# Editing a minibinder against a terminase small subunit

Target, the terminase small subunit from an unclassified Zierdtviridae virus (possibly one domain of it): MSALAQAVLTEERRVEIDKLAMDVVHKSQTDAPLTPVEEALADTVRHLAVVEMRNGNLSQQYRIANNSADQLSAIVVRVVEYAKRLEQSVQVAKDGVLVGEVVAMESILSDLHDAISGENQEAQGE

Starting binder, 89 residues: SKKELAKFQQKKEDLEELIEEIEQFLEDADENDEELDEIDDDSEEFQESKKEFKKIGKKAKKLARILKKALKKILKVTKKYVKKLKKQL

Backbone model:
């Protein structure tokens, strides 16, 4: 980077090249013929714009993926916490002699626990 | 008892909120797929990355649906128990 920065054009030369590039891009948008050098310059400017756009597109995709992963992770954490509280409630309900509903809740809790931790294990059978 | 009723009423409400969050996730995931399809980028790098994102997103939606289904079963049982407790009062 430092060696590349030291190869940086003088301000006067940079302005001259920028103006030339803008003139050629403008010319390429008309019916005027381009010289081979002008065509190469226009292609280069367009390529750089495409690369910058593609980098932006990948960054947007990454942000979308991260936000989605964070959202699902938060849901899973809350479901795990709810399952733990449900286990505690099932123990209390057993003292209330509500056996049928305790059994139903324990079965559902087992299914939920399996869904949270066993989805990858069932992938071998899915 | 009134204390047990209040406890299970809260559990019912927490379940309803969790289910709503999962439904919101599923809607957002579909909108994310649409947003990615609207990006006009035909490079191999972007297209391969989008394909992998959608593949992972499909698995994420499957997990979300499984969790939603399980939570709805728990909600159904919880509602019946709340109704029974109300009758006892």
């Amino acid at each position: 980077m430092s060696a590349l920065a030291q190869a940086v054009l003088t301000e006067e030369r940079r302005v001259e090249i920028d103006k030339l590039a803008m003139d050629v891009v403008h010319k390429s948008q008309t019916d005027a013929p381009l010289t081979p050098v002008e065509e190469a310059l226009a292609d280069t400017v367009r390529h750089l714009a495409v690369v910058e756009m593609r980098n932006g597109n990948l960054s947007q995709q990454y942000r979308i993926a991260n936000n989605s992963a964070d959202q699902l992770s938060a849901i899973v954490v809350r479901v795990v916490e709810y399952a733990k509280r449900l286990e505690q409630s099932v123990q209390v309900a057993k003292d209330g002699v509500l056996v049928g509903e305790v059994v139903a809740m324990e079965s559902i809790l087992s299914d939920l626990h399996d869904a949270i931790s066993g989805e990858n294990q069932e992938a071998q059978g899915e | 008892s009134k204390k047990e009723l209040a406890k299970f009423q809260q559990k019912k409400e927490d379940l309803e909120e969790l289910i709503e969050e999962i439904e919101q996730f599923l809607e957002d995931a579909d909108e994310n797929d649409e947003e990615l399809d609207e990006i006009d980028d035909d490079s191999e790098e972007f297209q391969e990355s989008k394909k992998e994102f959608k593949k992972i997103g499909k698995k994420a939606k499957k997990l979300a649906r499984i969790l939603k289904k399980a939570l709805k079963k728990i909600l159904k049982v919880t509602k019946k128990y709340v109704k029974k407790l109300k009758k006892q009062l």

The site is a long, mostly helical surface. It runs from a largely polar stretch (target Arg54 to Gln61), past target Ile75, Arg78 and Tyr82, to a hydrophobic area around target Leu86, Met105 and Ile108. The binder lays two helices, joined by a loop, along it. Every structure and outcome here is a computed prediction, with no laboratory measurement behind it. All edits are to the binder.

## Glu21Ile/Glu35Leu/Ala60Ile

In the first helix, Glu21 forms a salt bridge with target Arg78, while Glu35 hydrogen-bonds to target Gln60 and lies against Ile64. Ala60, in the second helix, grazes target Leu72. Would this variant bind better or worse than the starting design?

Result: Worse, by prediction, and the edits are dropped. No reliable bound arrangement emerges. Lost polar contacts or crowding at position 60 could be responsible, but the effects cannot be separated.

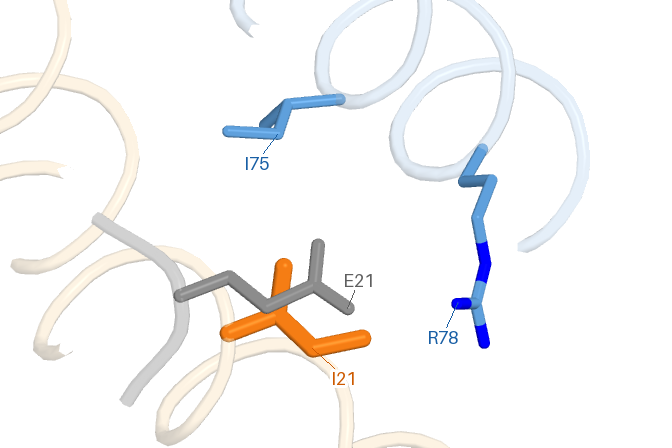
Glu21Ile beside target Ile75 and Arg78, with the old side chain gray, the new one orange and target residues blue. These views use one predicted model apiece and draw its polar contacts as dashes; the text counts only contacts that most of the models share.

## Lys11Asp/Asn32Tyr/Ile39Met

Lys11, in the first helix, hydrogen-bonds to target Ser89. Further along, Asn32 touches target Ile64, and Ile39 in the loop touches target Asn57. How do these edits affect complex formation?

Result: It is predicted to be unaffected, so the starting design stays. Asp11 loses the hydrogen bond, Tyr32 keeps target Ile64, and Met39 adds target Gln60. Binder Asp14 gains a salt bridge with target Arg85. Gains and losses may cancel.

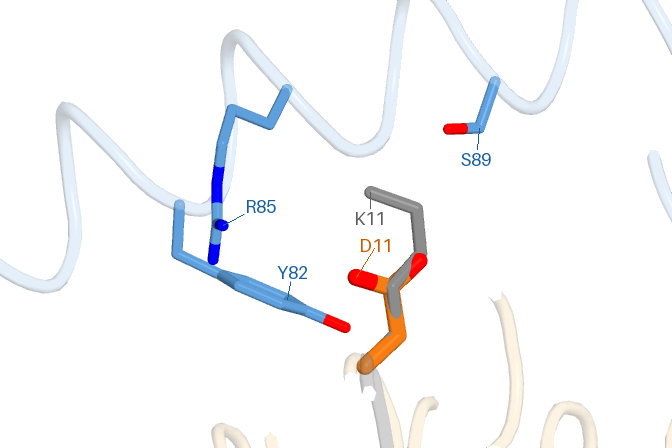
Lys11Asp near target Tyr82, Arg85 and Ser89, with the old binder superimposed on the new pose.

## Leu15Arg

Leu15, in the first helix, rests against target Tyr82. Is binding impaired by arginine here?

Result: Yes, predicted binding is impaired, and the edit is discarded. The binder has no dependable placement. A long, charged side chain is probably hard to bury beside this aromatic ring.

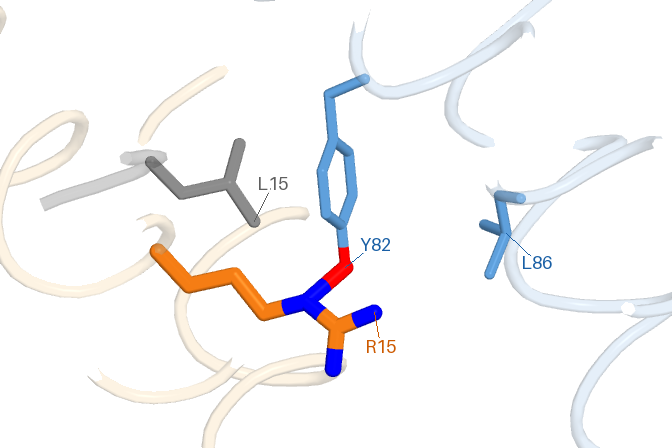
Leu15Arg with target Tyr82 and Leu86.

## Ile66Asn

Ile66, in the second helix, contacts target Ala115. Would the asparagine variant bind better or worse?

Result: Neither; predicted binding is about the same, and Ile66 stays. Asn66 only brushes target Ala115, suggesting that this hydrophobic contact contributes little.

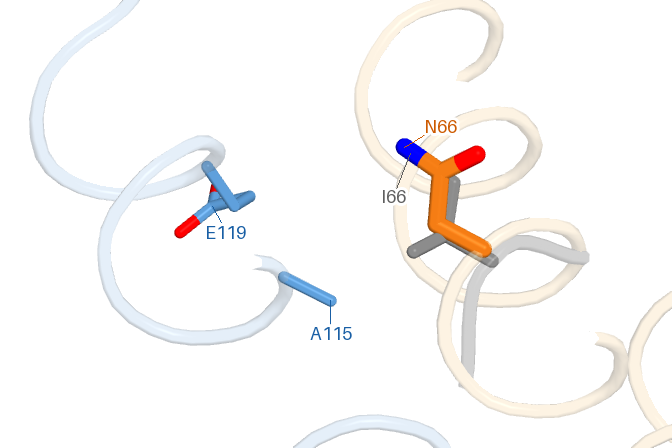
Ile66Asn with target Ala115 and Glu119.

## Lys11His

Lys11 lies against target Ser89 and hydrogen-bonds to it. What does histidine do to complex formation?

Result: Complex formation is predicted to be favoured, making this the best design so far. His11 keeps the bond to target Ser89, adds a backbone hydrogen bond with target Tyr82, and nestles against target Tyr82, Arg85 and Leu86. Binder Phe8 reaches target Ser89 and Ala93, and the bridge from binder Asp14 to target Arg85 appears again. The ring probably helps by combining hydrogen bonding with a packing surface that aspartate lacks.

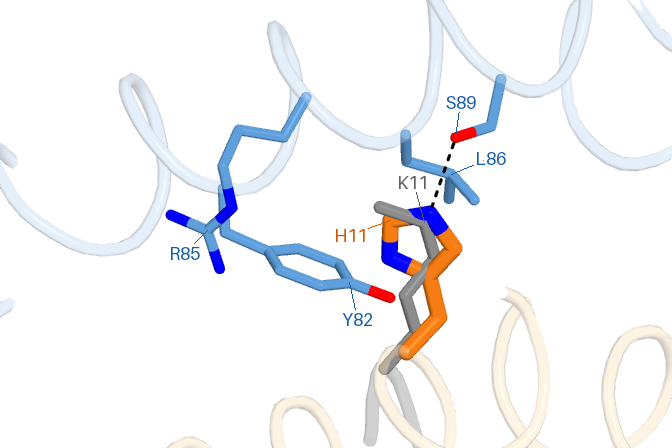
Lys11His among target Tyr82, Arg85, Leu86 and Ser89.

## Lys55Met

Lys55, in the second helix, makes only glancing contact with target Glu126. Does methionine impair binding?

Result: No, predicted binding is preserved, though the edit is not kept. Met55 finds no lasting partner, so the position seems peripheral.

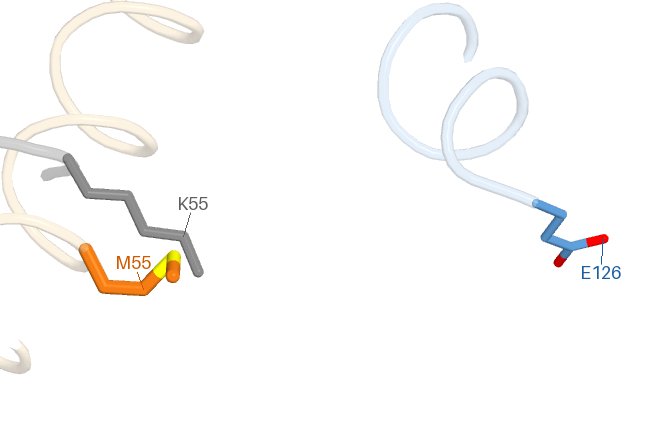
Lys55Met with target Glu126.

## Glu21Ala

Glu21 bridges to target Arg78 and now also touches Ile75. Would alanine bind better or worse than the best design so far?

Result: About the same is predicted, and Glu21 stays. Ala21 still touches target Ile75. The salt bridge appears dispensable, perhaps because water competes for both charges.

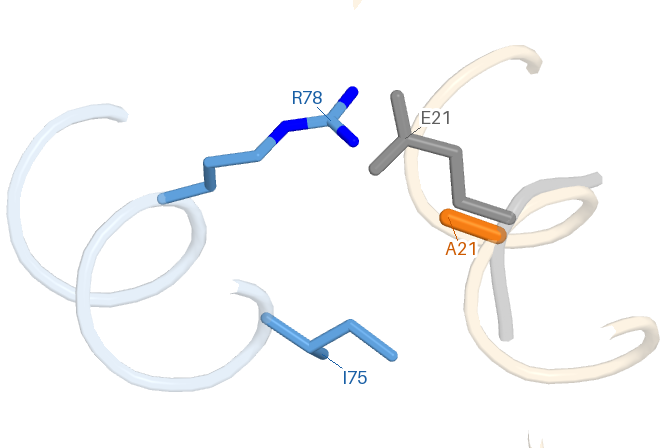
Glu21Ala with target Ile75 and Arg78.

## Ile22Ala

Ile22, in the first helix, sits against target Ile75. How does shortening it affect complex formation?

Result: No effect is predicted, and Ile22 is retained. Ala22 hardly reaches target Ile75, which binder Glu21 and Phe25 may cover well enough.

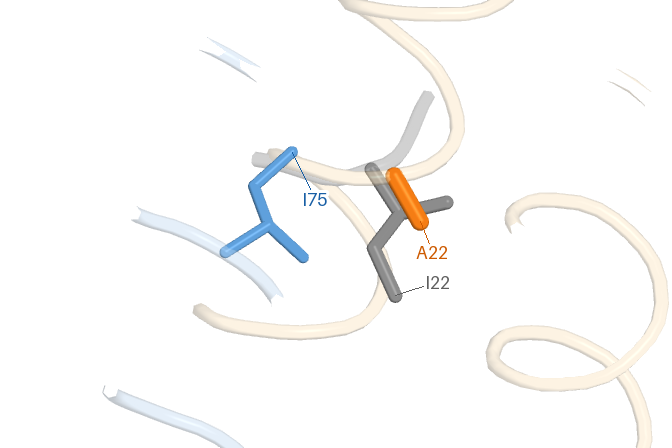
Ile22Ala with target Ile75.

## Ser49Phe/Lys50Asn

Early in the second helix, Ser49 hydrogen-bonds to target Gln61, which Lys50 just grazes. Is binding impaired by this pair?

Result: No, it is predicted to hold steady, and neither edit is adopted. Phe49 lies against target Gln61 and Tyr62, while Asn50 takes over hydrogen bonding to Gln61. One set of contacts seems to replace another of similar worth.

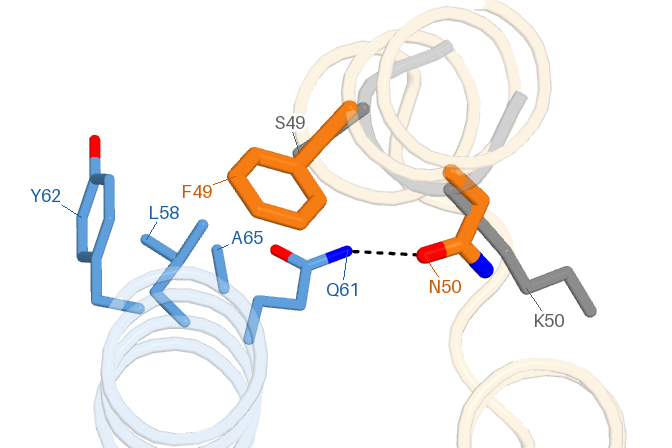
Ser49Phe/Lys50Asn with target Leu58, Gln61, Tyr62 and Ala65.

## Ser49His

This edit replaces Ser49, the hydrogen-bond partner of target Gln61, on its own. Would the variant bind better or worse?

Result: Neither, according to the prediction, so Ser49 stays. His49 touches and hydrogen-bonds to target Tyr62 instead. The position apparently has room for a ring without needing one.

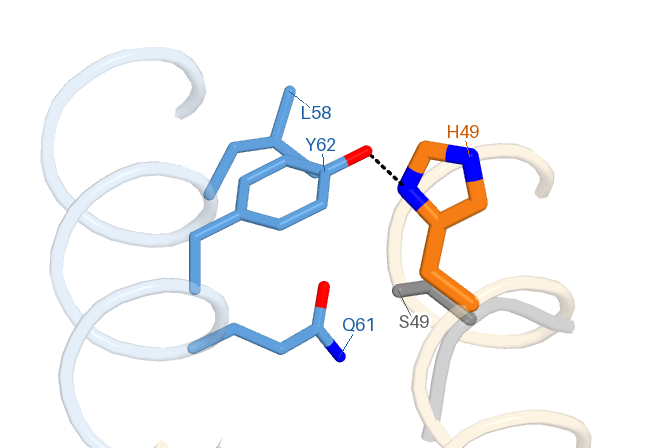
Ser49His with target Leu58, Gln61 and Tyr62.

## Ile39Met/Gln88Lys

Ile39 now contacts target Asn57 and Gln60. Gln88, near the binder's end, skims target Leu98. What happens to complex formation?

Result: It is predicted to be unchanged, and both edits are set aside. Met39 keeps the same partners and Lys88 only skims target Val97, so the interface gains little.

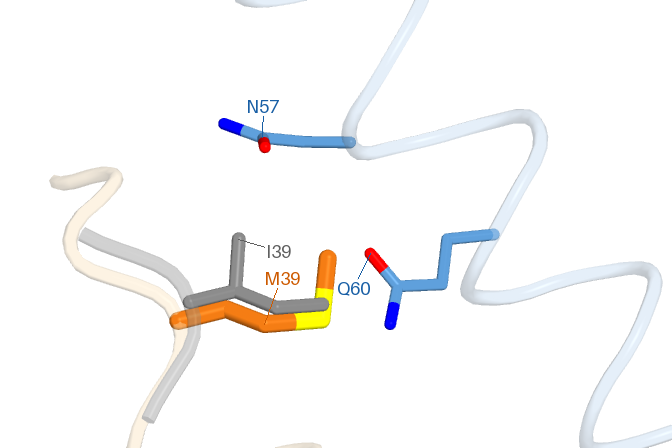
Ile39Met with target Asn57 and Gln60.

## Gln88Val

Gln88 has only its light contact with target Leu98. Does valine impair binding?

Result: No, modelled binding is preserved, and Gln88 stays. Val88 makes no consistent contact, suggesting that this position matters little.

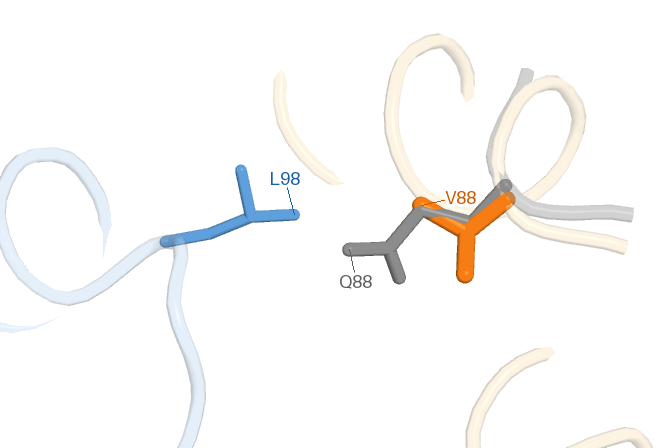
Gln88Val with target Leu98.

## Glu21Phe/Leu85Gln

Glu21 meets target Ile75 and Arg78, while Leu85, late in the second helix, brushes target Leu98. Would this variant bind better or worse?

Result: Predicted binding is about the same, and neither edit is kept. Phe21 spreads over target Ala74, Ile75 and Arg78, and Gln85 remains marginal. The added packing may offset lost polar contacts, including the salt bridge and binder Asp28's hydrogen bond to target Gln71.

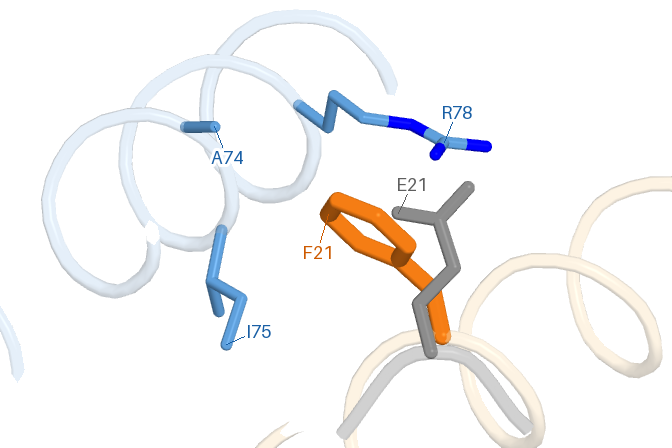
Glu21Phe with target Ala74, Ile75 and Arg78.

## Leu15Ala/Ala29Gln/Leu63Ala

Leu15 rests on target Tyr82, and Ala29, in the same helix, has no regular partner. Leu63, in the second helix, touches target Glu119. How do these edits affect complex formation?

Result: It is predicted to be favoured, and all three edits join His11 in the best design so far. Gln29 hydrogen-bonds to target Ser68, Ala15 scarcely reaches target Tyr82, and Ala63 loses contact. Binder Leu71 and Ile74 now meet target Tyr82, while His11 no longer packs against it. A smaller residue at 15 may let the second helix settle closer, which would also fit arginine's poor showing there. No single edit can be credited.

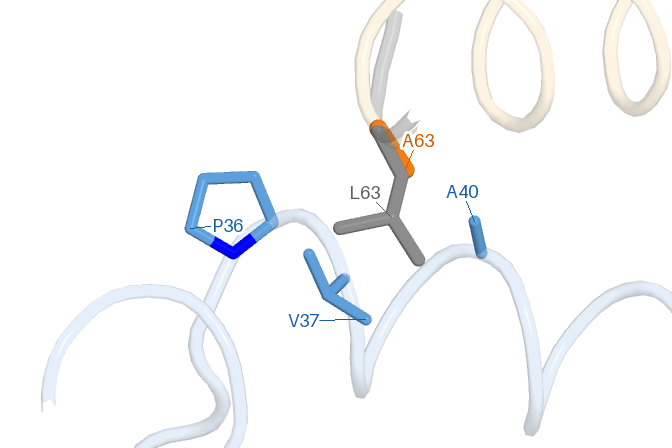
Leu63Ala with target Pro36, Val37 and Ala40, the old binder superimposed on the new pose.

## Glu21Ala/Ile39Met

Glu21 pairs with target Arg78, and Ile39 contacts target Asn57 and Gln60. Is binding impaired by these edits in the updated design?

Result: No, it is predicted to be preserved, and the edits are left out. Met39 keeps its partners. Ala21 cannot form the salt bridge, and binder Glu17 also loses its bridge to target Arg78, further suggesting that pairing this charge is optional.

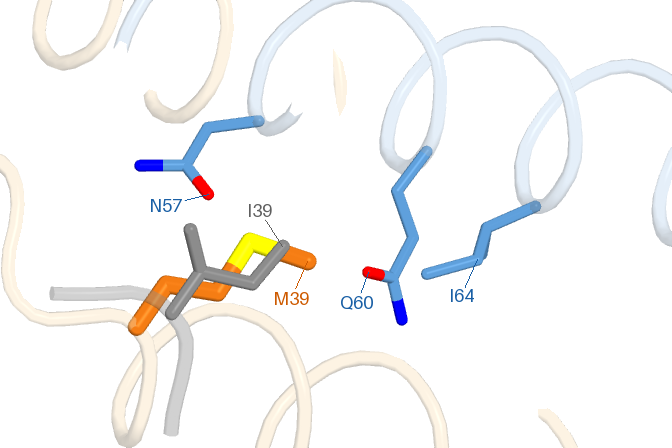
Ile39Met with target Asn57, Gln60 and Ile64.

## Ala63Phe/Ile74Leu

In the second helix, Ala63 has no stable contact, while Ile74 touches target Tyr82, Leu86 and Ile108. Would this variant bind better or worse?

Result: Better, by prediction, and it becomes the best design so far. Phe63 reaches target Val76, Ile116 and Glu119. Leu74 keeps target Leu86 and Ile108, trading Tyr82 for Met105 and Leu109. The ring plausibly fills a gap, and leucine's branching may fit this hydrophobic patch better, but neither edit is tested alone.

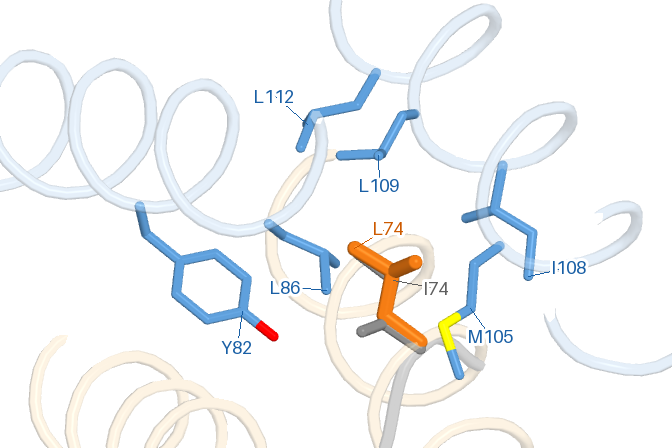
Ile74Leu among target Tyr82, Leu86, Met105, Ile108, Leu109 and Leu112.

## Ser49Thr/Ala70Tyr

Ser49 hydrogen-bonds to target Gln61, and Ala70, in the second helix, touches target Leu112. What do these edits do to complex formation?

Result: It is predicted to be unaffected, so neither is carried forward. Thr49 exchanges the hydrogen bond for packing against target Gln61 and Tyr62. Tyr70 extends across target Ile108, Asp111, Leu112 and Ala115. The contacts do not explain why this wider coverage brings no gain.

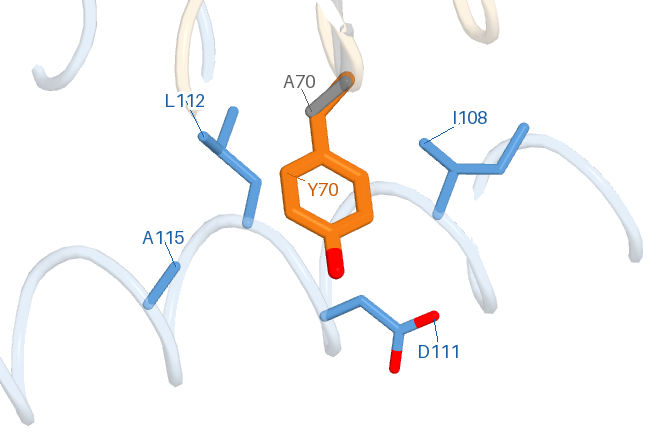
Ala70Tyr with target Ile108, Asp111, Leu112 and Ala115.

## Glu35Asp

Glu35 hydrogen-bonds to target Gln60 and lies against Ile64. Does the shorter acid impair binding?

Result: No, predicted binding is preserved, and Glu35 stays. Asp35 loses the hydrogen bond and only grazes target Ile64, so these contacts seem minor.

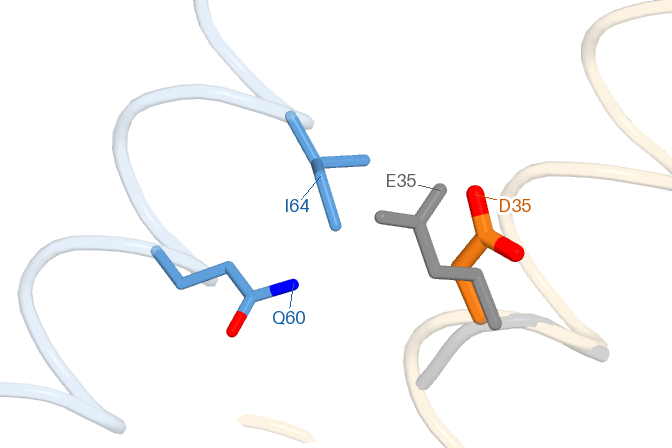
Glu35Asp with target Gln60 and Ile64.

## The final design

The best design overall carries Lys11His/Leu15Ala/Ala29Gln/Leu63Phe/Ile74Leu. It is predicted to bind far better than the starting design, and its interface is modelled with confidence.

Final sequence: SKKELAKFQQHKEDAEELIEEIEQFLEDQDENDEELDEIDDDSEEFQESKKEFKKIGKKAKKFARILKKALKKLLKVTKKYVKKLKKQL

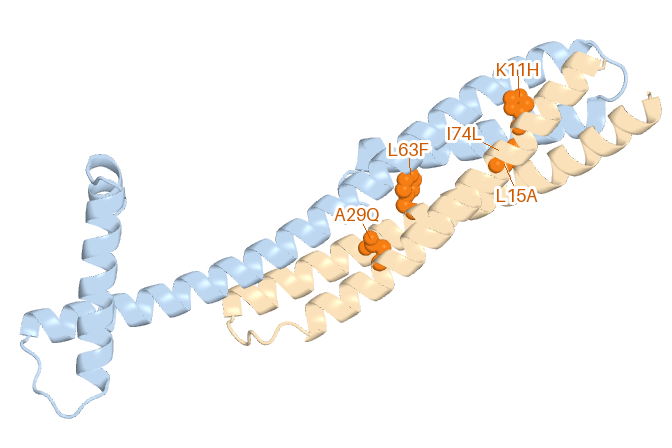
The whole final complex, with the target pale blue, the binder pale orange and side chains that differ from the start as orange spheres.

## What this target wants from a binder

The predictions favour close packing around target Tyr82, Leu86 and the hydrophobic face from Met105 to Ile116. The clearest single gain is histidine at binder position 11, which packs there while hydrogen-bonding to target Ser89. With evidence only from combined edits, they also favour a small residue at 15, a hydrogen-bonding glutamine at 29, an aromatic ring at 63 and leucine at 74. Binder Phe8, Leu18, Phe25, Phe46 and Tyr81 pack broadly in the final model, though none is varied.

Binder positions 21, 22, 35, 39, 49, 55, 66, 70 and 88 each tolerate substitution without predicted gain, so extra contacts alone are a poor guide. The predictions argue against arginine at 15, beside target Tyr82, and against the combination Glu21Ile/Glu35Leu/Ala60Ile, whose harmful element remains unidentified.